A phenylalanine projects from a helix of the target, a DUF2007 domain-containing protein from Bacteroidota. With the isoleucines beside it, its ring forms a hydrophobic patch bordered by an arginine and several glutamates. The binder facing this patch is a helical minibinder of 94 residues.

Target sequence: MEKDWVKIYYTNQIFRAEIVKGMLEENGINVVLINRLDSSYLSALPGMAELFVHNSQEEEARRLLTENPENLS

Starting binder sequence: SLSRAEVERRLQPYIDFVERRFGKKPVELSEKEVEEVAEELGPEARYLVQFRYAQGLVKSPRQMAGAIRALIAHAKDFPEVQELLRSALELVLN

Co-folded model of the target and the binder:
């Protein structure tokens, strides 16, 4: 991820990241989801999902997260 | 694809178990309690409980569709669960 993009949310449950991503996008925020799965062939671990926004939208994105707290658990 | 009633019928035993075991609705479960369901009912139960949990969180059909697609991708070892979730996705989109 380029240095102008900041991580504003992460979860070990990717379906939650998709809900939060959808909420932010519905409010005009450009969001990138990075799903960091363990590439070990011996096991399938839950992926760590991270959401990034451009720093120009960071303040608004964080405000939206605060106003929608059910998406943070 | 399954109808709404068939989707609900297949989910009901998991909802009933959660209520009996924890006295809670699926949306009220902690992550630890979801893992206990998977230990007691089998690993596929995790995705079905998470589906019900997501239904309690989402504020729009778009958010629900995103959650379902993520669950389908993670349920790759459980094609019967994937089929159920694909039916649920169609119901959300239609």
């Amino acid at each position: 991820m380029e240095k102008d993009w900041v991580k504003i949310y992460y979860t070990n449950q990717i379906f939650r990241a998709e809900i939060v991503k959808g909420m932010l996008e519905e409010n005009g925020i450009n969001v990138v989801l990075i799903n960091r799965l363990d590439s070990s062939y011996l096991s399938a671990l839950p992926g760590m999902a991270e959401l990034f926004v451009h720093n120009s939208q960071e303040e608004e994105a964080r405000r939206l997260l605060t106003e929608n707290p059910e998406n943070l658990s | 694809s399954l109808s709404r009633a068939e989707v609900e019928r297949r989910l009901q035993p998991y909802i009933d178990f959660v209520e009996r075991r924890f006295g809670k609705k699926p949306v009220e479960l902690s992550e630890k309690e979801v893992e206990e369901v998977a230990e007691e009912l089998g690993p596929e139960a995790r995705y079905l409980v998470q589906f019900r949990y997501a239904q309690g969180l989402v504020k729009s059909p778009r958010q629900m569709a995103g959650a379902i697609r993520a669950l389908i991708a993670h349920a790759k070892d459980f094609p019967e669960v994937q089929e159920l979730l694909r039916s649920a996705l169609e119901l959300v989109l239609n």

The phenylalanine is target Phe15, and binder helices 3 and 4 close around it and the nearby Ile19. The loop between these helices and the start of helix 4 face target Glu25 and Glu26, while helix 2 reaches target Gln13. All complex structures here are predicted, and effects on binding are computed from them rather than measured. Each mutant is compared with the parent, meaning the best design up to that point.

## Mutant 1: Arg62Lys

Binder Arg62, in helix 4, lies against target Glu25 and Glu26 and forms a salt bridge with Glu25. Arg62Lys underperforms the parent in silico. The mutant cannot be placed reliably on the target, but since lysine keeps the charge, the reach or broad hydrogen-bonding edge of arginine may be what matters.

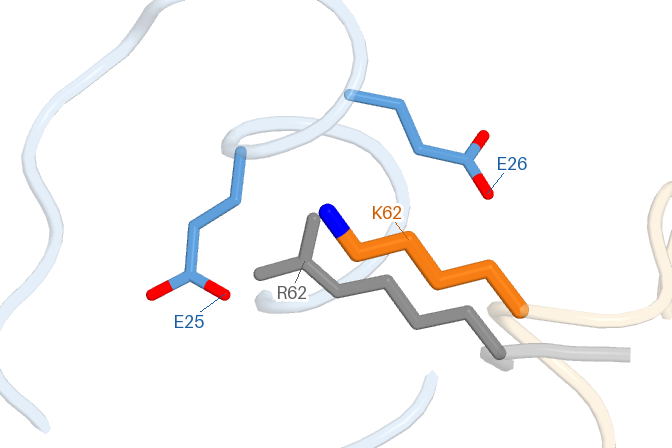
Arg62Lys is shown with the old side chain in gray, the new one in orange, and target Glu25 and Glu26 in blue. These views use one predicted model apiece and draw its polar contacts as dashes; the text follows the consensus of the predictions, so the two can differ.

## Mutant 2: Ser60Phe

Ser60Phe replaces a binder loop serine that hydrogen-bonds to target Glu26. The substitution is predicted to be strongly deleterious, and it leaves the binding geometry uncertain. Phenylalanine has no hydroxyl to offer, and its ring would probably crowd the carboxylate.

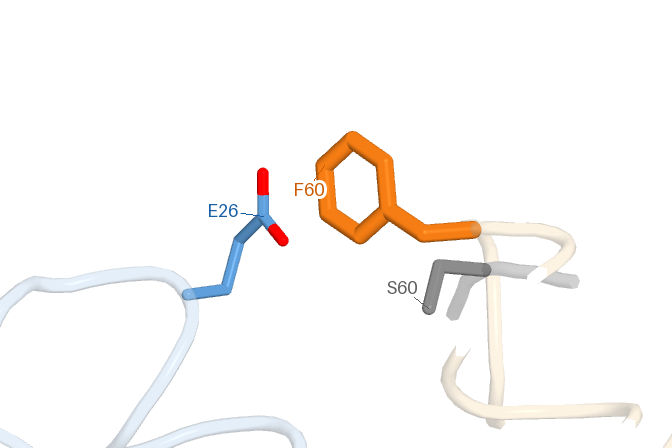
Ser60Phe appears beside target Glu26.

## Mutant 3: Glu31Asn

In binder helix 2, Glu31 rests against target Gln13. Glu31Asn is predicted to be neutral, so the parent is retained. The new amide hydrogen-bonds to the same glutamine, apparently exchanging one modest contact for another of similar worth.

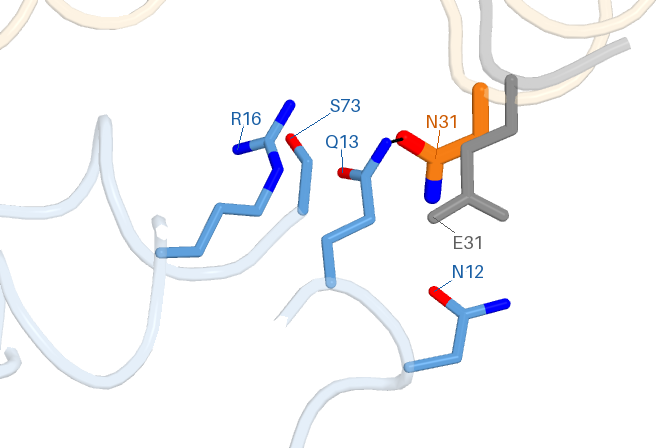
Glu31Asn is drawn with target Asn12, Gln13 and Arg16.

## Mutant 4: Ala54Glu

The methyl group of binder Ala54, in helix 3, meets target Phe15. With Ala54Glu the design underperforms by a wide margin in silico. No dependable complex emerges, plausibly because a longer, charged side chain must find room and shed water beside an aromatic ring.

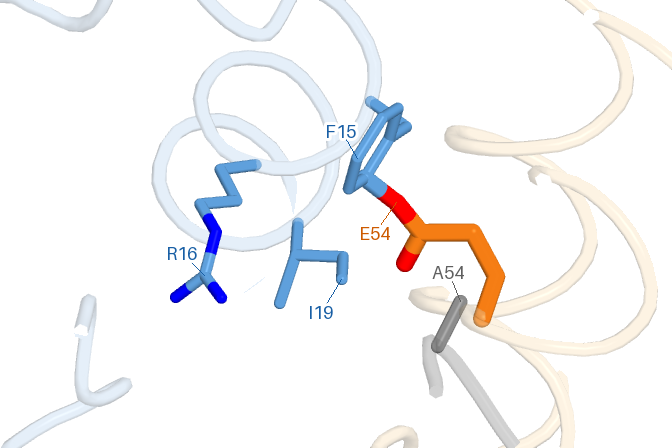
Ala54Glu is seen with target Phe15, Arg16 and Ile19.

## Mutant 5: Gly66Arg

Binder Gly66, in helix 4, only grazes target Glu18. Gly66Arg is predicted to be deleterious, with no well-defined arrangement of the two chains. Arginine complements the nearby charge, but the helices may approach too closely here to admit its bulk.

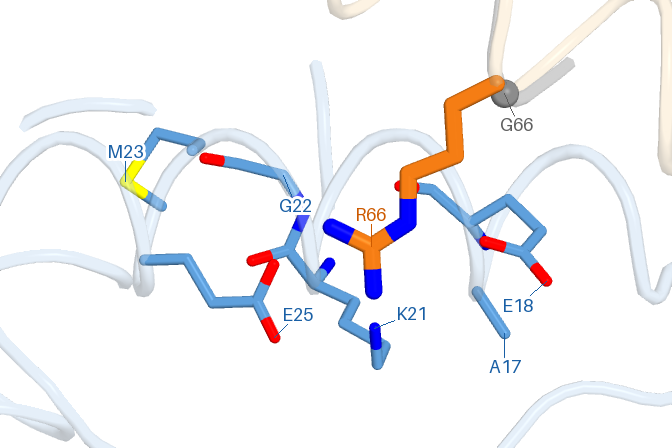
Gly66Arg is laid onto the parent's pose, near target Glu18, Gly22 and Glu25.

## Mutant 6: Ser60Asn

Ser60Asn puts an amide in place of the binder hydroxyl that bonds to target Glu26. This mutant greatly underperforms in silico, and its contacts cannot be assigned. Taken with Ser60Phe, the result suggests that the loop depends on the small size and particular geometry of serine, which polarity alone does not replace.

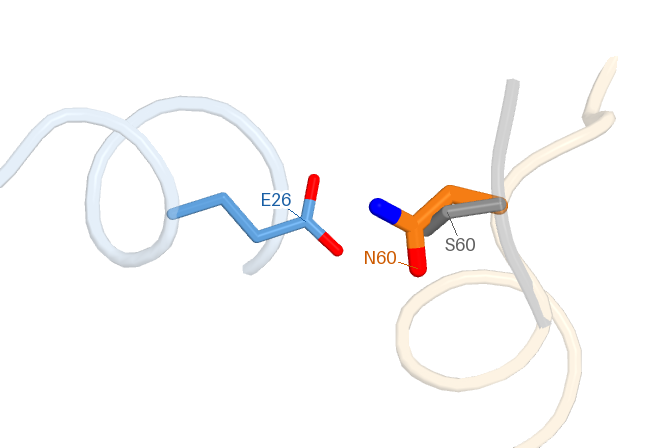
Ser60Asn is superimposed on the parent's pose beside target Glu26.

## Mutant 7: Ala70Lys

Binder Ala70, in helix 4, sits against target Ile14 and Phe15. The predicted effect of Ala70Lys is deleterious. The modelled complex is too uncertain to show why, although a long, charged chain is probably a poor substitute for a methyl group on this nonpolar surface.

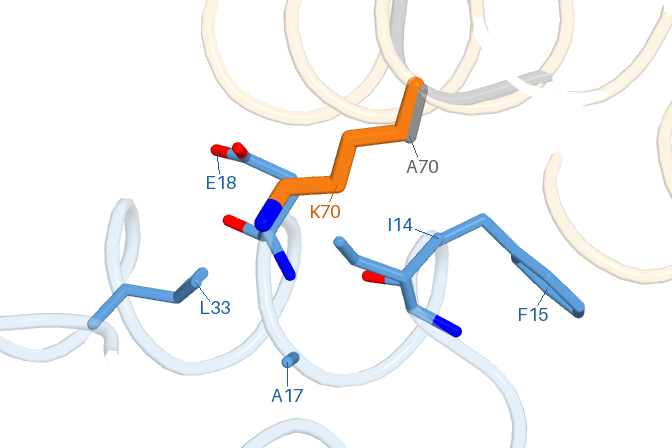
Ala70Lys is overlaid on the parent's pose, with target Ile14, Phe15 and Glu18.

## Mutant 8: Val58Tyr

From the binder loop, Val58 touches target Ile19. Val58Tyr underperforms severely in silico and yields no trustworthy placement. Valine and isoleucine make a compact aliphatic pairing, and a phenol ring may simply be too large for the space.

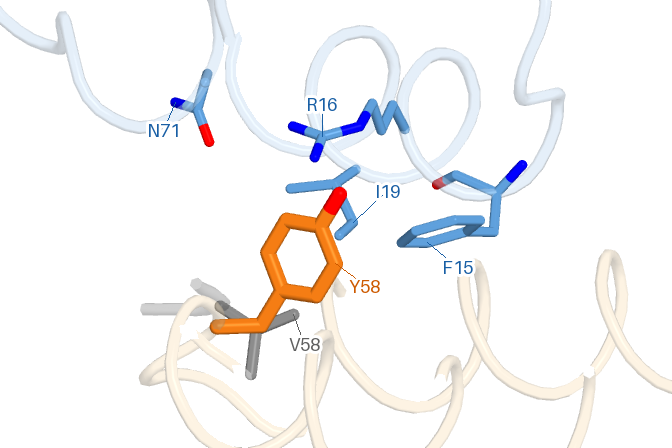
Val58Tyr is placed on the parent's pose among target Phe15, Arg16 and Ile19.

## Mutant 9: Leu57Met

Binder Leu57, at the end of helix 3, contacts target Ile19 and Glu70. Leu57Met is predicted to be deleterious. The new contacts are unresolved, but both side chains are hydrophobic, so the branched shape of leucine may fit better than the more flexible methionine.

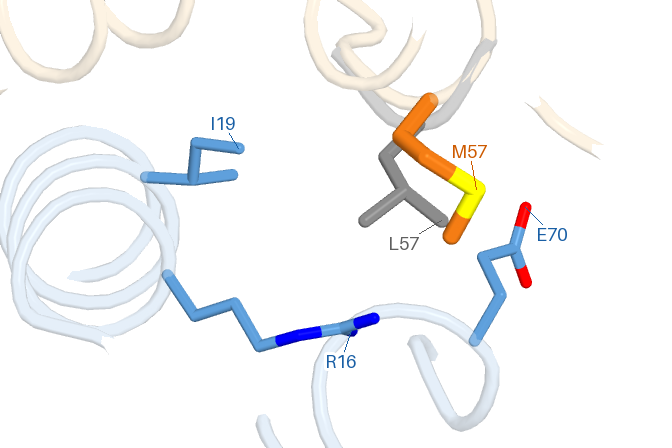
Leu57Met is shown with target Arg16, Ile19 and Glu70.

## Mutant 10: Ala54Leu

Ala54Leu enlarges the binder side chain that meets target Phe15 while keeping it nonpolar. In silico the mutant underperforms heavily, without settling into a credible complex. Because leucine and glutamate both fare so poorly, size is the likely common cause: the ring seems to leave room for little more than a methyl group.

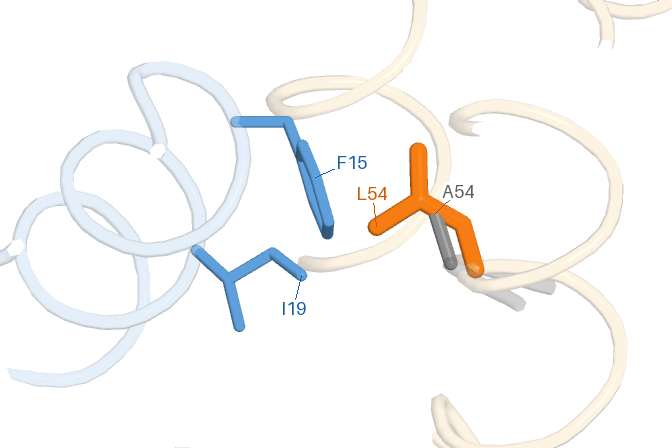
Ala54Leu appears with target Phe15 and Ile19.

## Mutant 11: Glu31Asp

Glu31Asp removes one methylene from the binder glutamate that rests on target Gln13. The mutant far outperforms the parent in silico. Asp31 forms a salt bridge with target Arg16, while binder Leu57 loses its contact with target Ile19. In this background, the shorter chain seems to present its carboxylate more favorably to the arginine. This mutant becomes the parent.

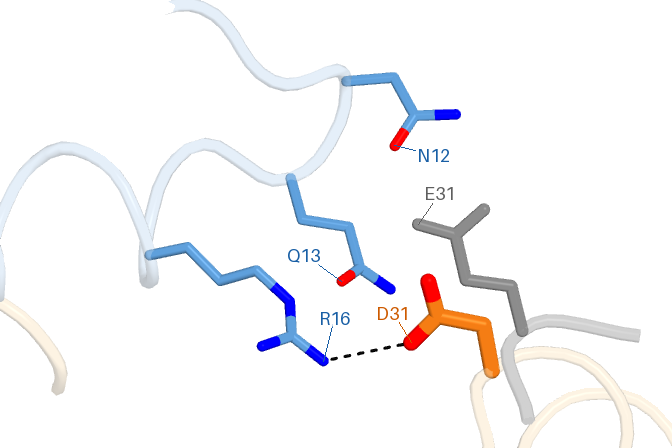
Glu31Asp is drawn alongside target Asn12, Gln13 and Arg16.

## Mutant 12: His74Leu

Binder His74, in helix 4, touches target Ile14 in the starting design but has no consistent partner in the present parent. His74Leu is predicted to be highly deleterious, and no reliable binding mode is found. The contacts do not explain so large an effect, though this edge of the interface may need a polar residue.

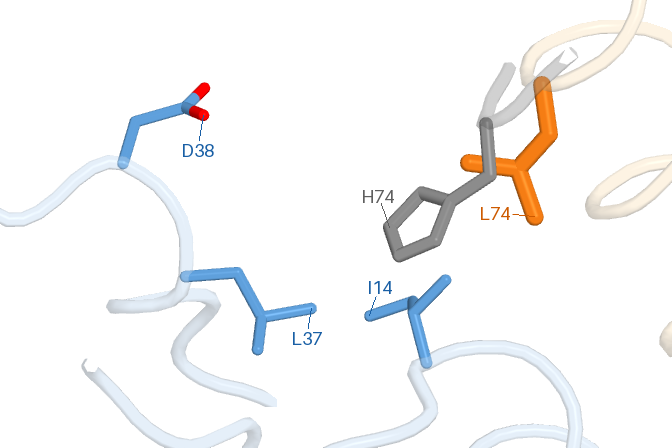
His74Leu is seen near target Ile14, Leu37 and Asp38.

## Mutant 13: Gln63Leu

Binder Gln63, in helix 4, lies across target Ile19, Gly22 and Met23 and hydrogen-bonds to Glu26. Gln63Leu underperforms sharply in silico, leaving the binder's position in doubt. Glutamine can cover a nonpolar surface with its methylenes while its amide serves a carboxylate, and leucine presumably falls short because it can supply only the packing.

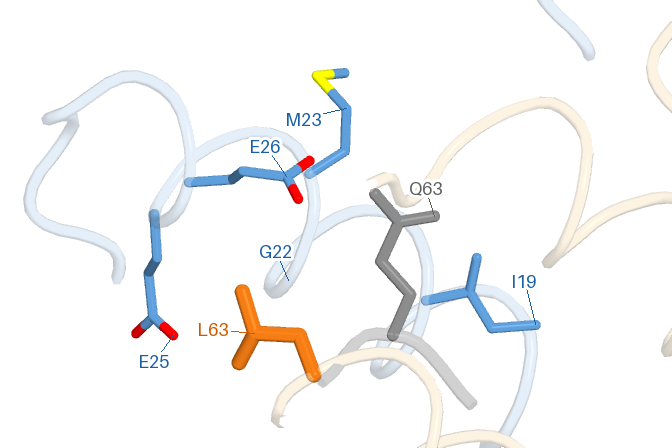
Gln63Leu is shown with target Ile19, Gly22, Met23 and Glu26.

## Mutant 14: His74Glu

His74Glu places an acid at the binder position where histidine lacks a persistent target contact. The substitution is predicted to be beneficial. Glu74 leans on target Ile14, probably through its methylenes, with the carboxylate free to stay hydrated. Such a polar tip is something histidine also offers and leucine lacks. Glu74 joins Asp31 in the parent.

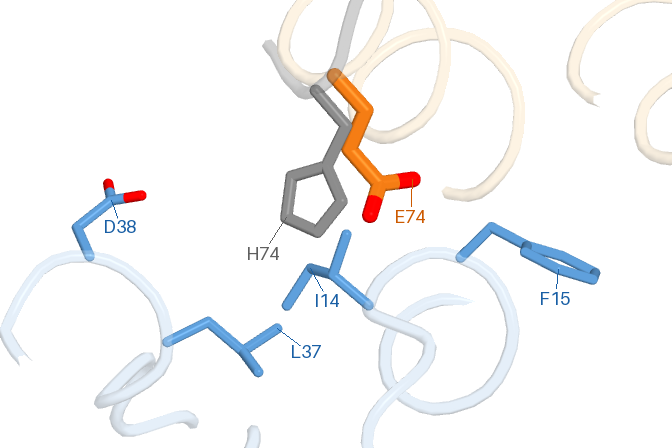
His74Glu appears with target Ile14, Phe15, Leu37 and Asp38.

## Mutant 15: Leu57Phe

In this parent, binder Leu57 merely brushes target Glu70. Leu57Phe is predicted to be strongly deleterious and gives no interpretable interface. Losing so faint a contact hardly accounts for the result. As with methionine, the shape may be unsuitable, either against the target or within the binder itself.

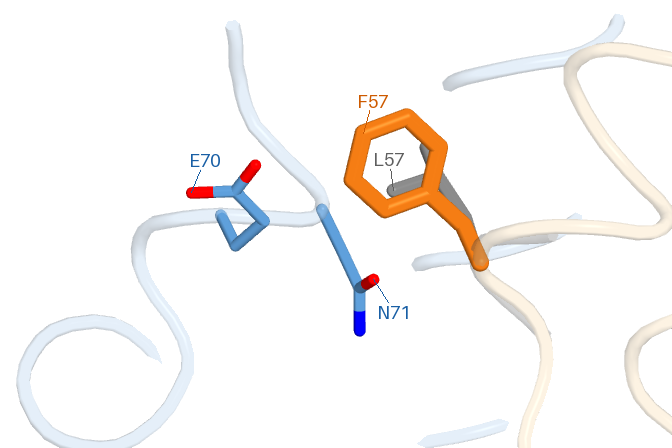
Leu57Phe is drawn beside target Glu70 and Asn71.

## Mutant 16: Tyr53Gln

Binder Tyr53, in helix 3, presses against target Phe15 and Arg16 and hydrogen-bonds to the arginine. Tyr53Gln outperforms the parent in silico. Gln53 makes only glancing contact with either residue, but binder Leu57 regains target Ile19. The direct contacts do not explain the gain; removing the ring may let neighboring side chains seat better. Gln53 is carried forward with Asp31 and Glu74.

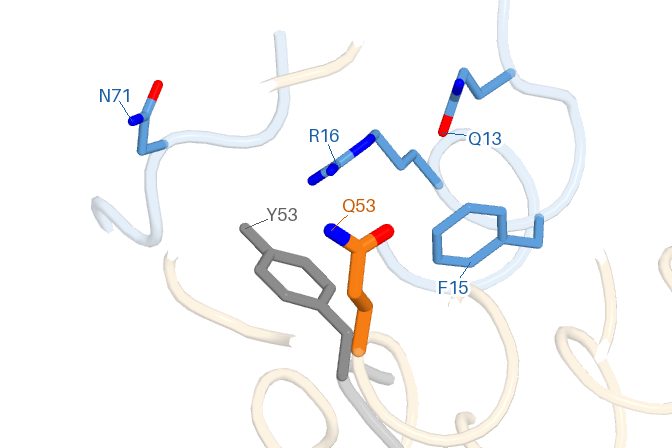
Tyr53Gln is seen with target Gln13, Phe15 and Arg16.

## Mutant 17: Asp31Glu

Asp31Glu restores the starting residue in place of the binder aspartate that pairs with target Arg16. The reversal is predicted to be neutral, and the parent keeps Asp31. Glu31 hydrogen-bonds to target Asn12 and touches Gln13, which may offset the lost salt bridge. The large earlier advantage of aspartate thus appears to depend on context, fading once Gln53 and Glu74 are present.

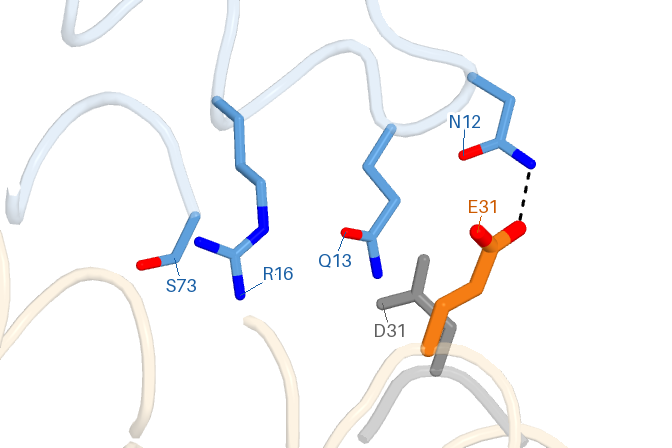
Asp31Glu is shown with target Asn12, Gln13 and Arg16.

## Mutant 18: Gly66Arg

Gly66Arg is now made in the current parent, where binder Gly66 still just skims target Glu18. The mutant underperforms greatly in silico. Arg66 forms salt bridges with target Glu18 and Glu25, hydrogen-bonds to the Glu18 backbone and lies against Gly22. Meanwhile, binder Leu57 leaves target Ile19, binder Ser60 loses its hydrogen bond to target Glu26, and binder Arg62 no longer packs against target Glu25. The arginine probably wedges the surfaces out of register, so that its attractive contacts come at the expense of the surrounding interface.

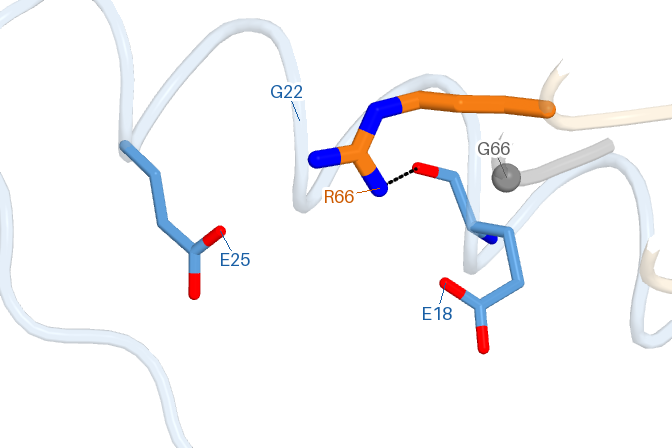
Gly66Arg appears with target Glu18, Gly22 and Glu25.

## The resulting design

The best design of the series is mutant 16, which carries Glu31Asp+Tyr53Gln+His74Glu. It far outperforms the starting design in silico, and its interface is predicted with confidence.

Final binder sequence: SLSRAEVERRLQPYIDFVERRFGKKPVELSDKEVEEVAEELGPEARYLVQFRQAQGLVKSPRQMAGAIRALIAEAKDFPEVQELLRSALELVLN

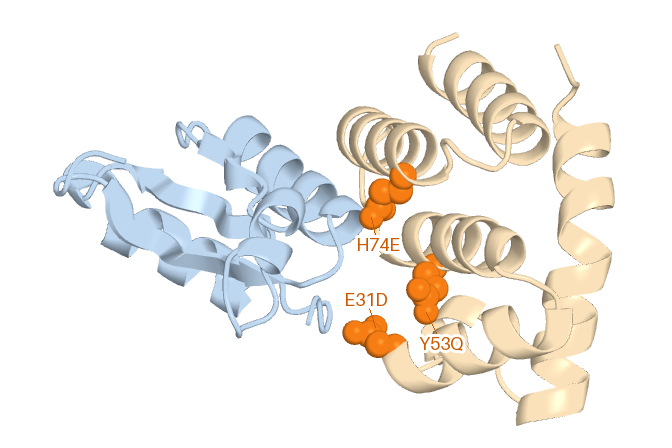
The whole final complex is shown with the target in pale blue, the binder in pale orange, and the side chains that differ from the start as orange spheres.

## What the target asks of a binder

The predictions favor a close-fitting, largely nonpolar cradle for target Ile14, Phe15 and Ile19. Binder Gln50, Ala54, Ala67, Ala70 and Leu71 surround the phenylalanine, though Gln50, Ala67 and Leu71 are never varied. Alanine is preferred to the larger residues tried at binder positions 54 and 70. Against target Ile19, the branched aliphatic Leu57 and Val58 are favored over aromatic replacements, and Leu57 over methionine as well.

At the acidic border, the models favor precisely shaped donors: binder Ser60 and Gln63 for target Glu26, and binder Arg62 for target Glu25. Elsewhere on the rim there is more latitude. Binder position 31 can pair an aspartate with target Arg16, although glutamate does about as well in the final background. Glutamine is preferred to tyrosine at position 53, and glutamate to histidine or leucine at position 74.

The changes to avoid, by these predictions, are added bulk or charge around target Phe15, replacement of the donors facing target Glu25 and Glu26, leucine at binder position 74, and arginine in place of binder Gly66. Small side chains that let the helices approach closely are expected to serve binding better than large ones that gain contacts by displacing their neighbors.